The target is an SCP2 domain-containing protein from Comamonadaceae.

Target sequence: MSSHTTHTSLAERFASLAPHVNANACLVHRGRALTADLVIVVGTARFLLRIHQGEVVEVTQRFALFHPCALFVQGTAKAWERLWEKVPPPGWHDLFALHKRGEMVIEGDTRLLFSHLQYLKDVLEMPRHVPADA

Starting minibinder sequence: HHNREEKEILRRRLKNLIEDLKDFLDFFKDQYRKFIREGGGNIEEAKALFKEVKKEVKEQIKKIEELLRELNQ

Co-folded model of the target and the binder:
Amino acid sequence: MSSHTTHTSLAERFASLAPHVNANACLVHRGRALTADLVIVVGTARFLLRIHQGEVVEVTQRFALFHPCALFVQGTAKAWERLWEKVPPPGWHDLFALHKRGEMVIEGDTRLLFSHLQYLKDVLEMPRHVPADA
Amino acid sequence: HHNREEKEILRRRLKNLIEDLKDFLDFFKDQYRKFIREGGGNIEEAKALFKEVKKEVKEQIKKIEELLRELNQ
Repeated sequence: MSSHTTHTSLAERFASLAPHVNANACLVHRGRALTADLVIVVGTARFLLRIHQGEVVEVTQRFALFHPCALFVQGTAKAWERLWEKVPPPGWHDLFALHKRGEMVIEGDTRLLFSHLQYLKDVLEMPRHVPADA
Repeated sequence: HHNREEKEILRRRLKNLIEDLKDFLDFFKDQYRKFIREGGGNIEEAKALFKEVKKEVKEQIKKIEELLRELNQ
């Protein structure tokens, strides 16, 4: 009988992102000028991430195939797993390092990306700072 | 005076920030080149944005490099 796993899957970790982002008042404030829909692909799991004035108001896998989005970020399961380690290996620690390695595709509104760069990094890296079963 | 472990952690964080900023600038340059190559949209606005981003990123790198120099003294 194999032991019961205690680890939350990558998709489950991303799906539970919103309360952790929204509990960080400083982060929400820094993103207050951002209202946008993002599509985030975590391995094979495709998510709509809806942001309103810095708050994450929806994270769902149930959305129209052609739903408009400001940014599309697609990473391999390995890329997200490494990124969300508490101490990521060098070269796997940052979205753009992962893009350089070919492990992450980042497309869309480049002005929005630059204007909210650290906010977006902090949001997408949030699972790194959350206990795996919380 | 100083905690050697804390100082080394800060030094590593600052070096990582420089690398991350360089990786972002490379990504942004590639996106700008793609935009220009495809001939779409407002080229003058894209050029101005790229110039602004490049200047700001390079200024941030220089400030971090100065902090590293001060940390090593």

All structures and outcomes here are computed predictions, not laboratory measurements.

As a variant of the starting binder, our initial reference, F28P, written F28->P, is predicted to be a far weaker binder. F28 sits in the binder's first helix and rests against target T110. With proline there, no reliable complex emerges. Proline removes the aromatic ring and lacks the backbone NH that a helix uses for hydrogen bonding, so both packing and helix shape may suffer.

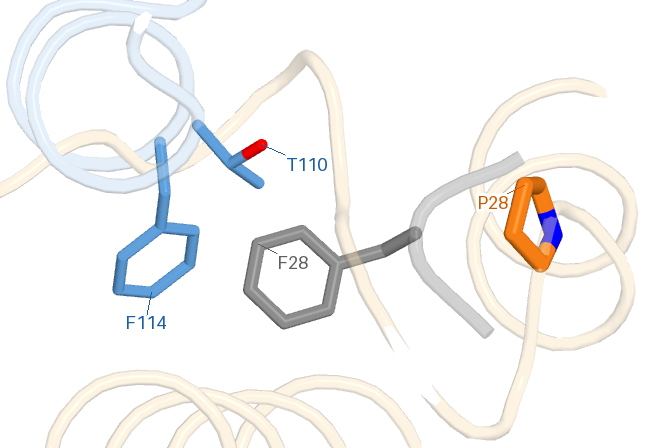
F28->P is overlaid on the reference pose near target T110 and F114, with the old side chain gray, the new one orange and target residues blue. These views use one predicted model apiece and draw its polar contacts as dashes; the text follows the consensus of the predictions, so the two can differ.

Predicted affinity after E45->D stands below that of the reference. Neither side chain at this position in the binder's second helix keeps a steady contact with the target, so contacts do not explain the loss. Aspartate retains the charge but is less suited to a helix, which may matter here.

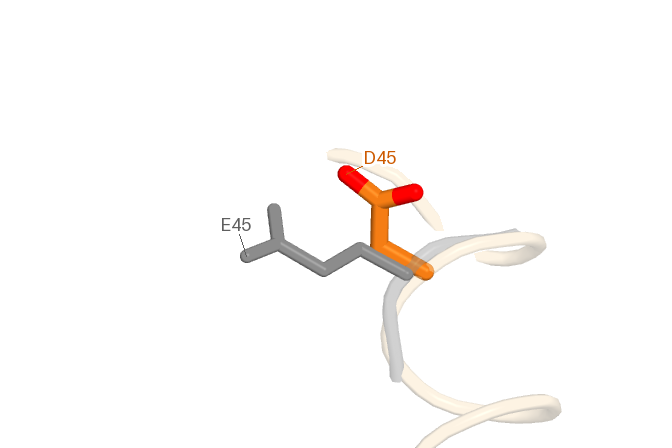
E45->D is shown with the old binder overlaid on the new pose and no target residue close enough to draw.

Engineered into the reference, D23->N + L49->M loosens modelled binding. In the first helix, N23 still touches target F96 but cannot form the salt bridge that D23 makes with target K100. In the second, M49 lies against target R111 as leucine does. Binder D20 gains a salt bridge to target K121, yet the design loses overall. The missing charge at position 23 is a plausible cause, though the swaps are not tested separately.

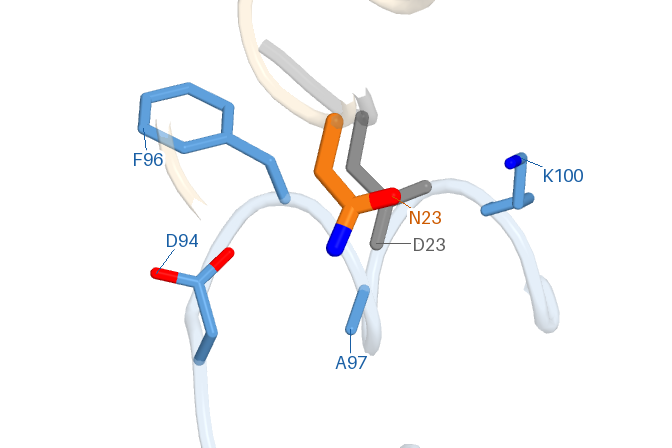
D23->N is shown beside target D94, F96, A97 and K100.

The F27->H design is expected to be a much weaker binder than the reference. F27, in the binder's first helix, nestles among target F96, H99, I106 and L113, while the histidine variant cannot be placed with confidence. A smaller, more polar ring probably suits this largely hydrophobic patch poorly.

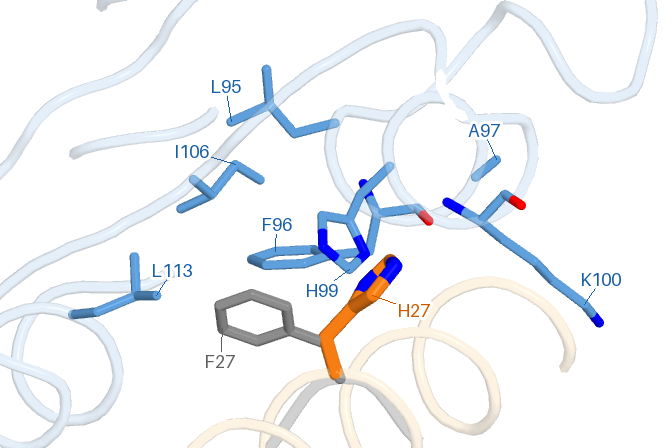
F27->H is overlaid on the reference pose among target residues including F96, H99, I106 and L113.

Computed affinity after F28->Q falls far below that of the reference. The ring that meets target T110 gives way to a polar amide, and the binding arrangement becomes uncertain. Glutamine is comfortable in helices, so its failure alongside proline suggests that the phenylalanine side chain itself matters.

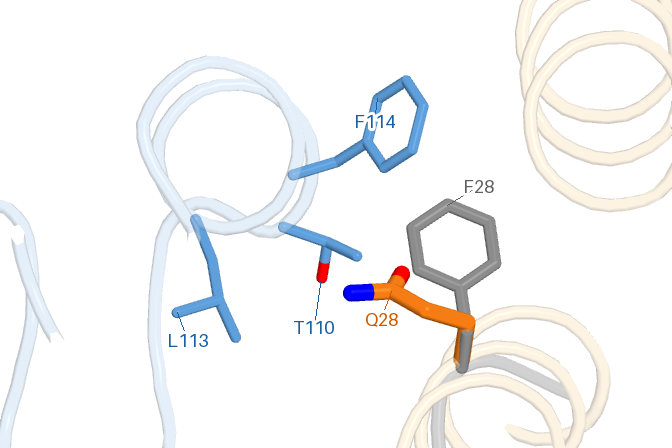
F28->Q is overlaid on the reference pose near target T110, L113 and F114.

Introduced into the reference, E45->S roughly preserves predicted binding. Serine, like glutamate, has no lasting contact with the target. Elsewhere, binder E52 gains a salt bridge to target R111 and binder V57 meets target F114, but these additions bring no clear benefit. The swap is not carried forward.

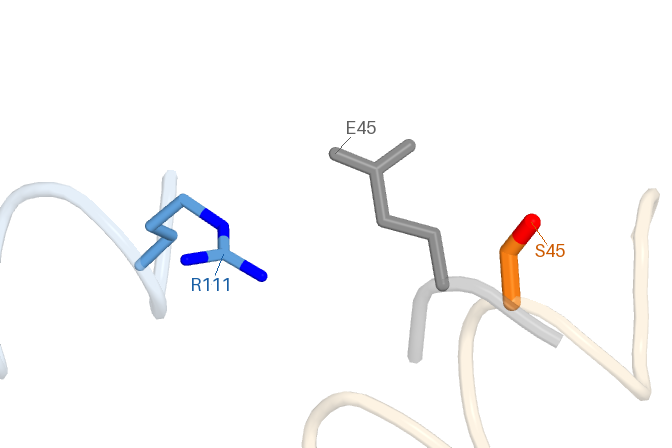
E45->S is shown with target R111.

As a variant of the reference, D23->E is a far weaker binder in the prediction. Aspartate lies against target F96 and pairs with target K100, whereas glutamate yields no trustworthy pose. The charge is unchanged and the side chain is only one methylene longer, which suggests that this site is sensitive to reach and geometry.

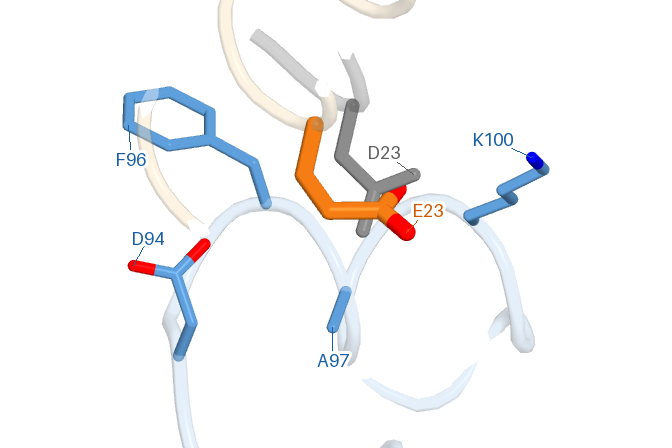
D23->E is shown near target D94, F96, A97 and K100.

Modelled affinity after F27->I + E45->Q stands far below that of the reference. The complex is too uncertain to read new contacts from. Isoleucine is hydrophobic, but its branched shape may not replace a flat ring among target F96, H99, I106 and L113. Binder E45 has no steady target partner, making position 27 the likelier cause, although this pair cannot establish that.

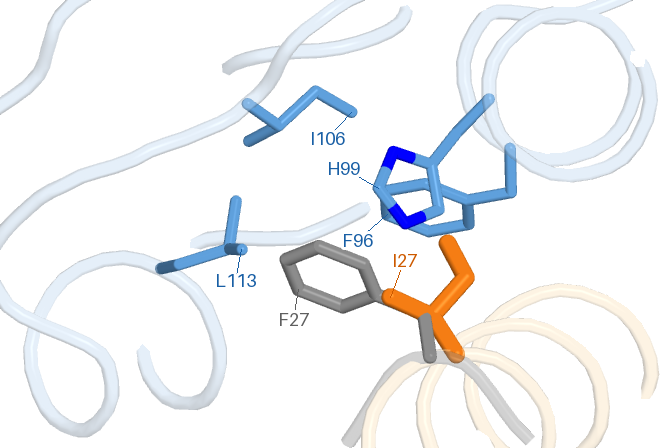
F27->I is shown among target F96, H99, I106 and L113.

Built into the reference, F27->R is predicted to loosen binding greatly. Again there is no dependable placement. Arginine would bring a charge to the patch around target F96, I106 and L113, where shedding its water is likely to be costly. Together with the histidine result, this points to a preference for a nonpolar ring at binder position 27.

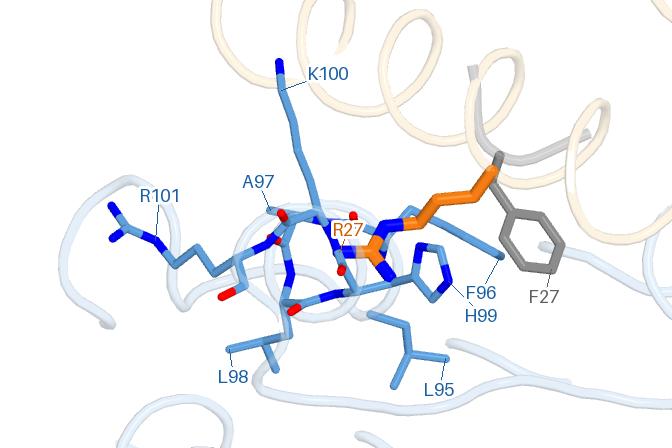
F27->R is overlaid on the reference pose near target residues including F96, H99 and K100.

The D20->G design is predicted to be a stronger binder than the reference. D20, in the first helix, hydrogen bonds to target H93 but also presses against target D94, another negative residue. Glycine only grazes target H93, D94, F96 and K121. Earlier in the binder's helix, R12 now meets target V87, R13 hydrogen bonds to the backbone of target K86, and N16 rests on target H93. Removing the repulsion and the bulk probably lets the helix settle against this target loop, outweighing the lost hydrogen bond and glycine's low helix propensity. This design becomes the reference.

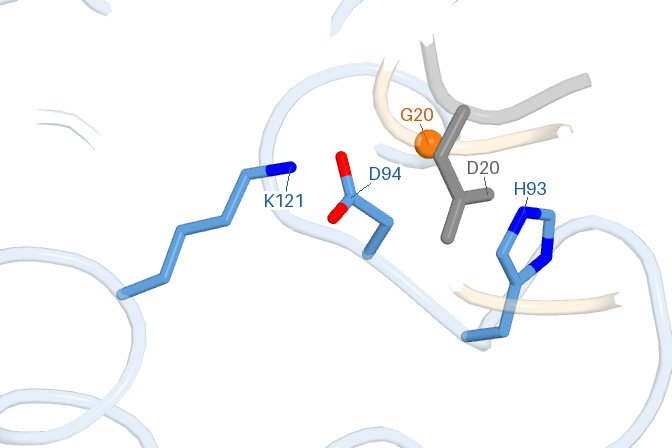
D20->G is shown beside target H93, D94 and K121.

Expected affinity after Y32->F stands about level with that of the new reference. The swap removes a hydroxyl from the binder's first helix, and neither ring engages the target consistently. The hydroxyl seems to matter little, and the reference keeps Y32.

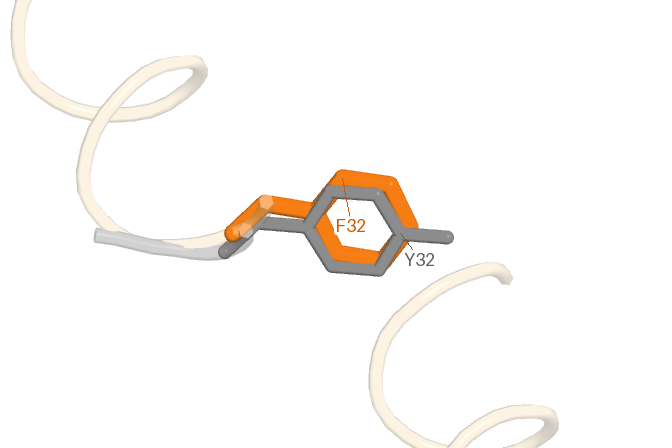
Y32->F is shown with no target residue near enough to draw.

Engineered into the reference, R12->M + R13->K sharply loosens computed binding. R12 leans on target V87 and R13 bonds to the backbone of target K86, but neither replacement holds a target contact. Binder E19 also loses touch with target H93, and binder D26 no longer packs against target K100. Arginine's long reach and broad hydrogen-bonding tip may help secure this end of the helix, though the share of each swap is unknown.

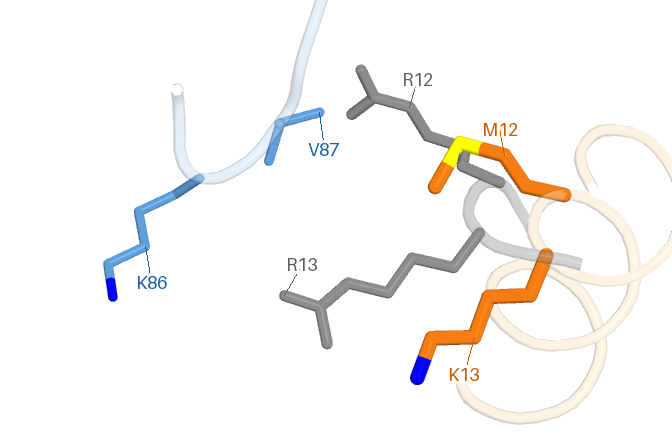
R12->M + R13->K is shown with target K86 and V87.

As a variant of the reference, V53->A + E56->K is modelled as a stronger binder. Both positions lie in the second helix and touch target F114 before and after the swaps. Binder L49 and E52 now reach that ring too. The smaller alanine may let the helix draw closer, while lysine's long hydrocarbon stem can lie along the ring. Neither swap can be credited alone, and both join G20 in the new reference.

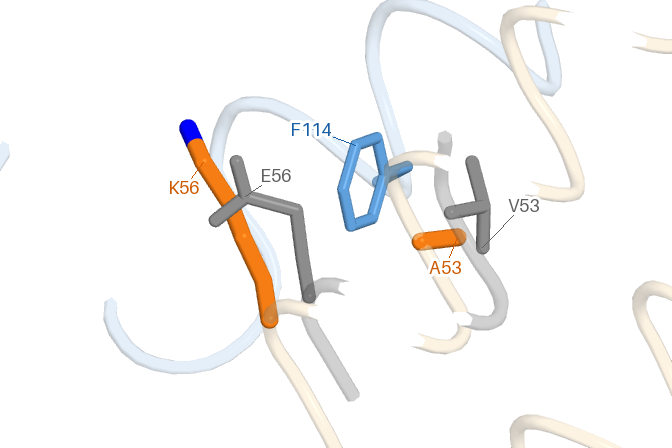
V53->A + E56->K is shown around target F114.

Predicted affinity after F24->E + F50->Y drops far below that of the reference. F24, in the first helix, sits among target F96, L113, F114 and L117. Glutamate retains the F96 contact but trades the rest for packing and a hydrogen bond with target Q118 and a salt bridge with target K121. In the second helix, Y50 touches target F114, where F50 has no steady partner. Despite some new packing elsewhere, binder I9 leaves target K86 and V87, and binder D23 loses its hydrogen bond to target H93. The polar contacts probably cannot repay the lost hydrophobic burial, though Y50 may contribute to the loss.

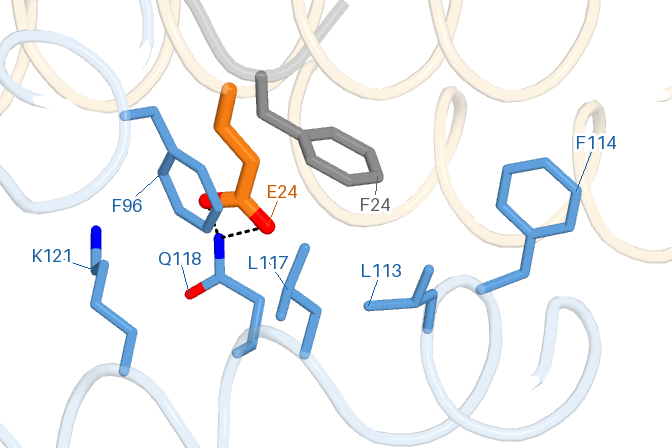
F24->E is shown among target F96, L113, F114, L117, Q118 and K121.

Placed in the reference, E6->Q + D23->A greatly loosens predicted binding. Position 6, early in the first helix, has no persistent target contact in either form. In this reference, D23 hydrogen bonds to target H93, touches target F96 and A97, and pairs with target K100. Alanine keeps only the F96 contact. Binder N16 gains a backbone hydrogen bond to target H93, while binder I9 parts from target K86. Losing aspartate's polar interactions is the likeliest explanation, although it is not isolated here.

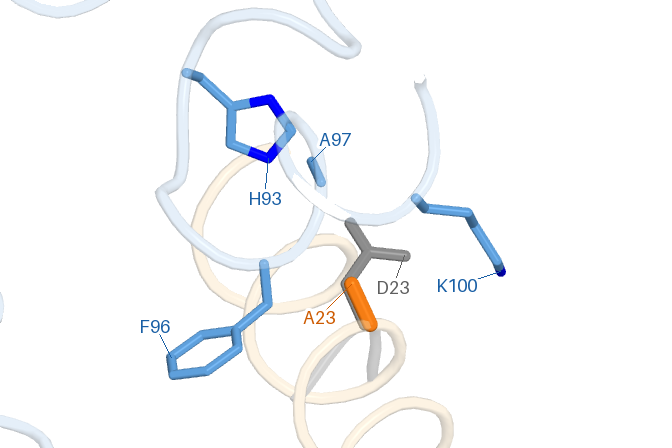
D23->A is shown near target H93, F96, A97 and K100.

The N16->T + F24->E design is expected to be a far weaker binder than the reference. T16 gives up asparagine's hydrogen bond to the backbone of target P88, instead touching target P90 and H93 and making a backbone hydrogen bond to the latter. E24 pairs with target K121 and still meets target F96 and L117, but loses L113 and F114. The binder shifts, bringing its Q31 and Y32 onto target F114 and taking its I9 and R12 off the target loop. Either swap could drive the loss.

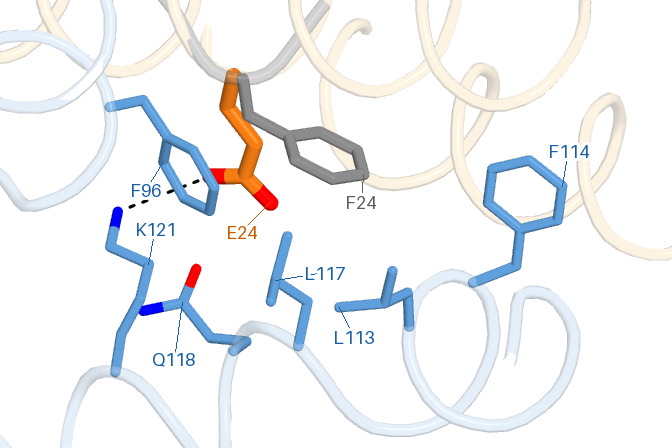
F24->E is shown with target F96, L113, F114, L117, Q118 and K121.

Computed affinity after N16->T alone stands far below that of the reference. Threonine still touches target H93, but the hydrogen bond to the backbone of target P88 disappears. Binder I9 loses target K86 and V87, and binder R12 also loses V87. This swap is therefore damaging even with F24 intact. Asparagine's amide probably anchors the helix to the loop in a way that the shorter, branched threonine cannot.

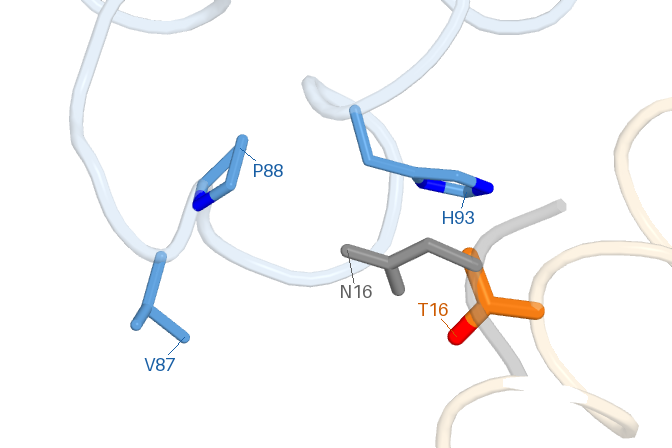
N16->T is shown beside target V87, P88 and H93.

The best design overall carries D20->G + V53->A + E56->K. It is predicted to bind far better than the starting binder, and its interface is modelled with confidence.

Final sequence: HHNREEKEILRRRLKNLIEGLKDFLDFFKDQYRKFIREGGGNIEEAKALFKEAKKKVKEQIKKIEELLRELNQ

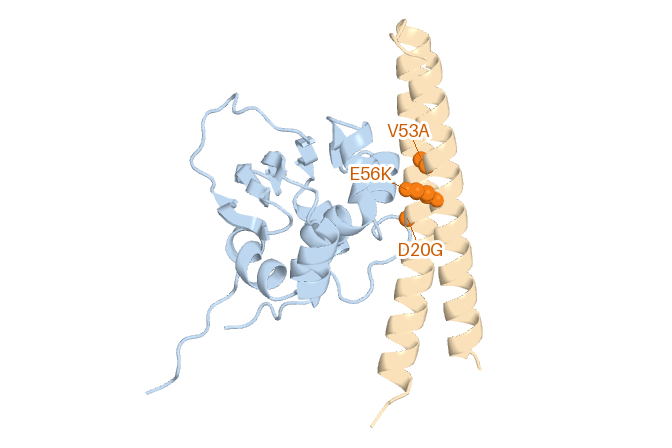
The whole final complex is shown with the target pale blue, the binder pale orange and the side chains that differ from the start as orange spheres.

Against this target, the predictions favor an aromatic core on the binder's first helix. F24, F27 and F28 cover the largely hydrophobic surface formed by target F96, H99, I106, T110, L113, F114 and L117. Beside them, binder position 23 is best served by aspartate, whose length and charge appear to suit target H93 and K100. At binder position 20, glycine is preferred to an acid facing target D94.

The predictions also favor a hold on the target loop from K86 to H93, with binder I9 and R12 supplying packing and R13 and N16 supplying hydrogen bonds to its backbone. On the second helix, small A53 and long K56 are favored as a pair, joining L49 and E52 around target F114. The swaps tried at binder positions 32 and 45 offer no gain. The changes to avoid are polar, charged or helix-breaking replacements for the core phenylalanines, a longer or neutral residue at position 23, and swaps that release the loop, even when they look chemically conservative.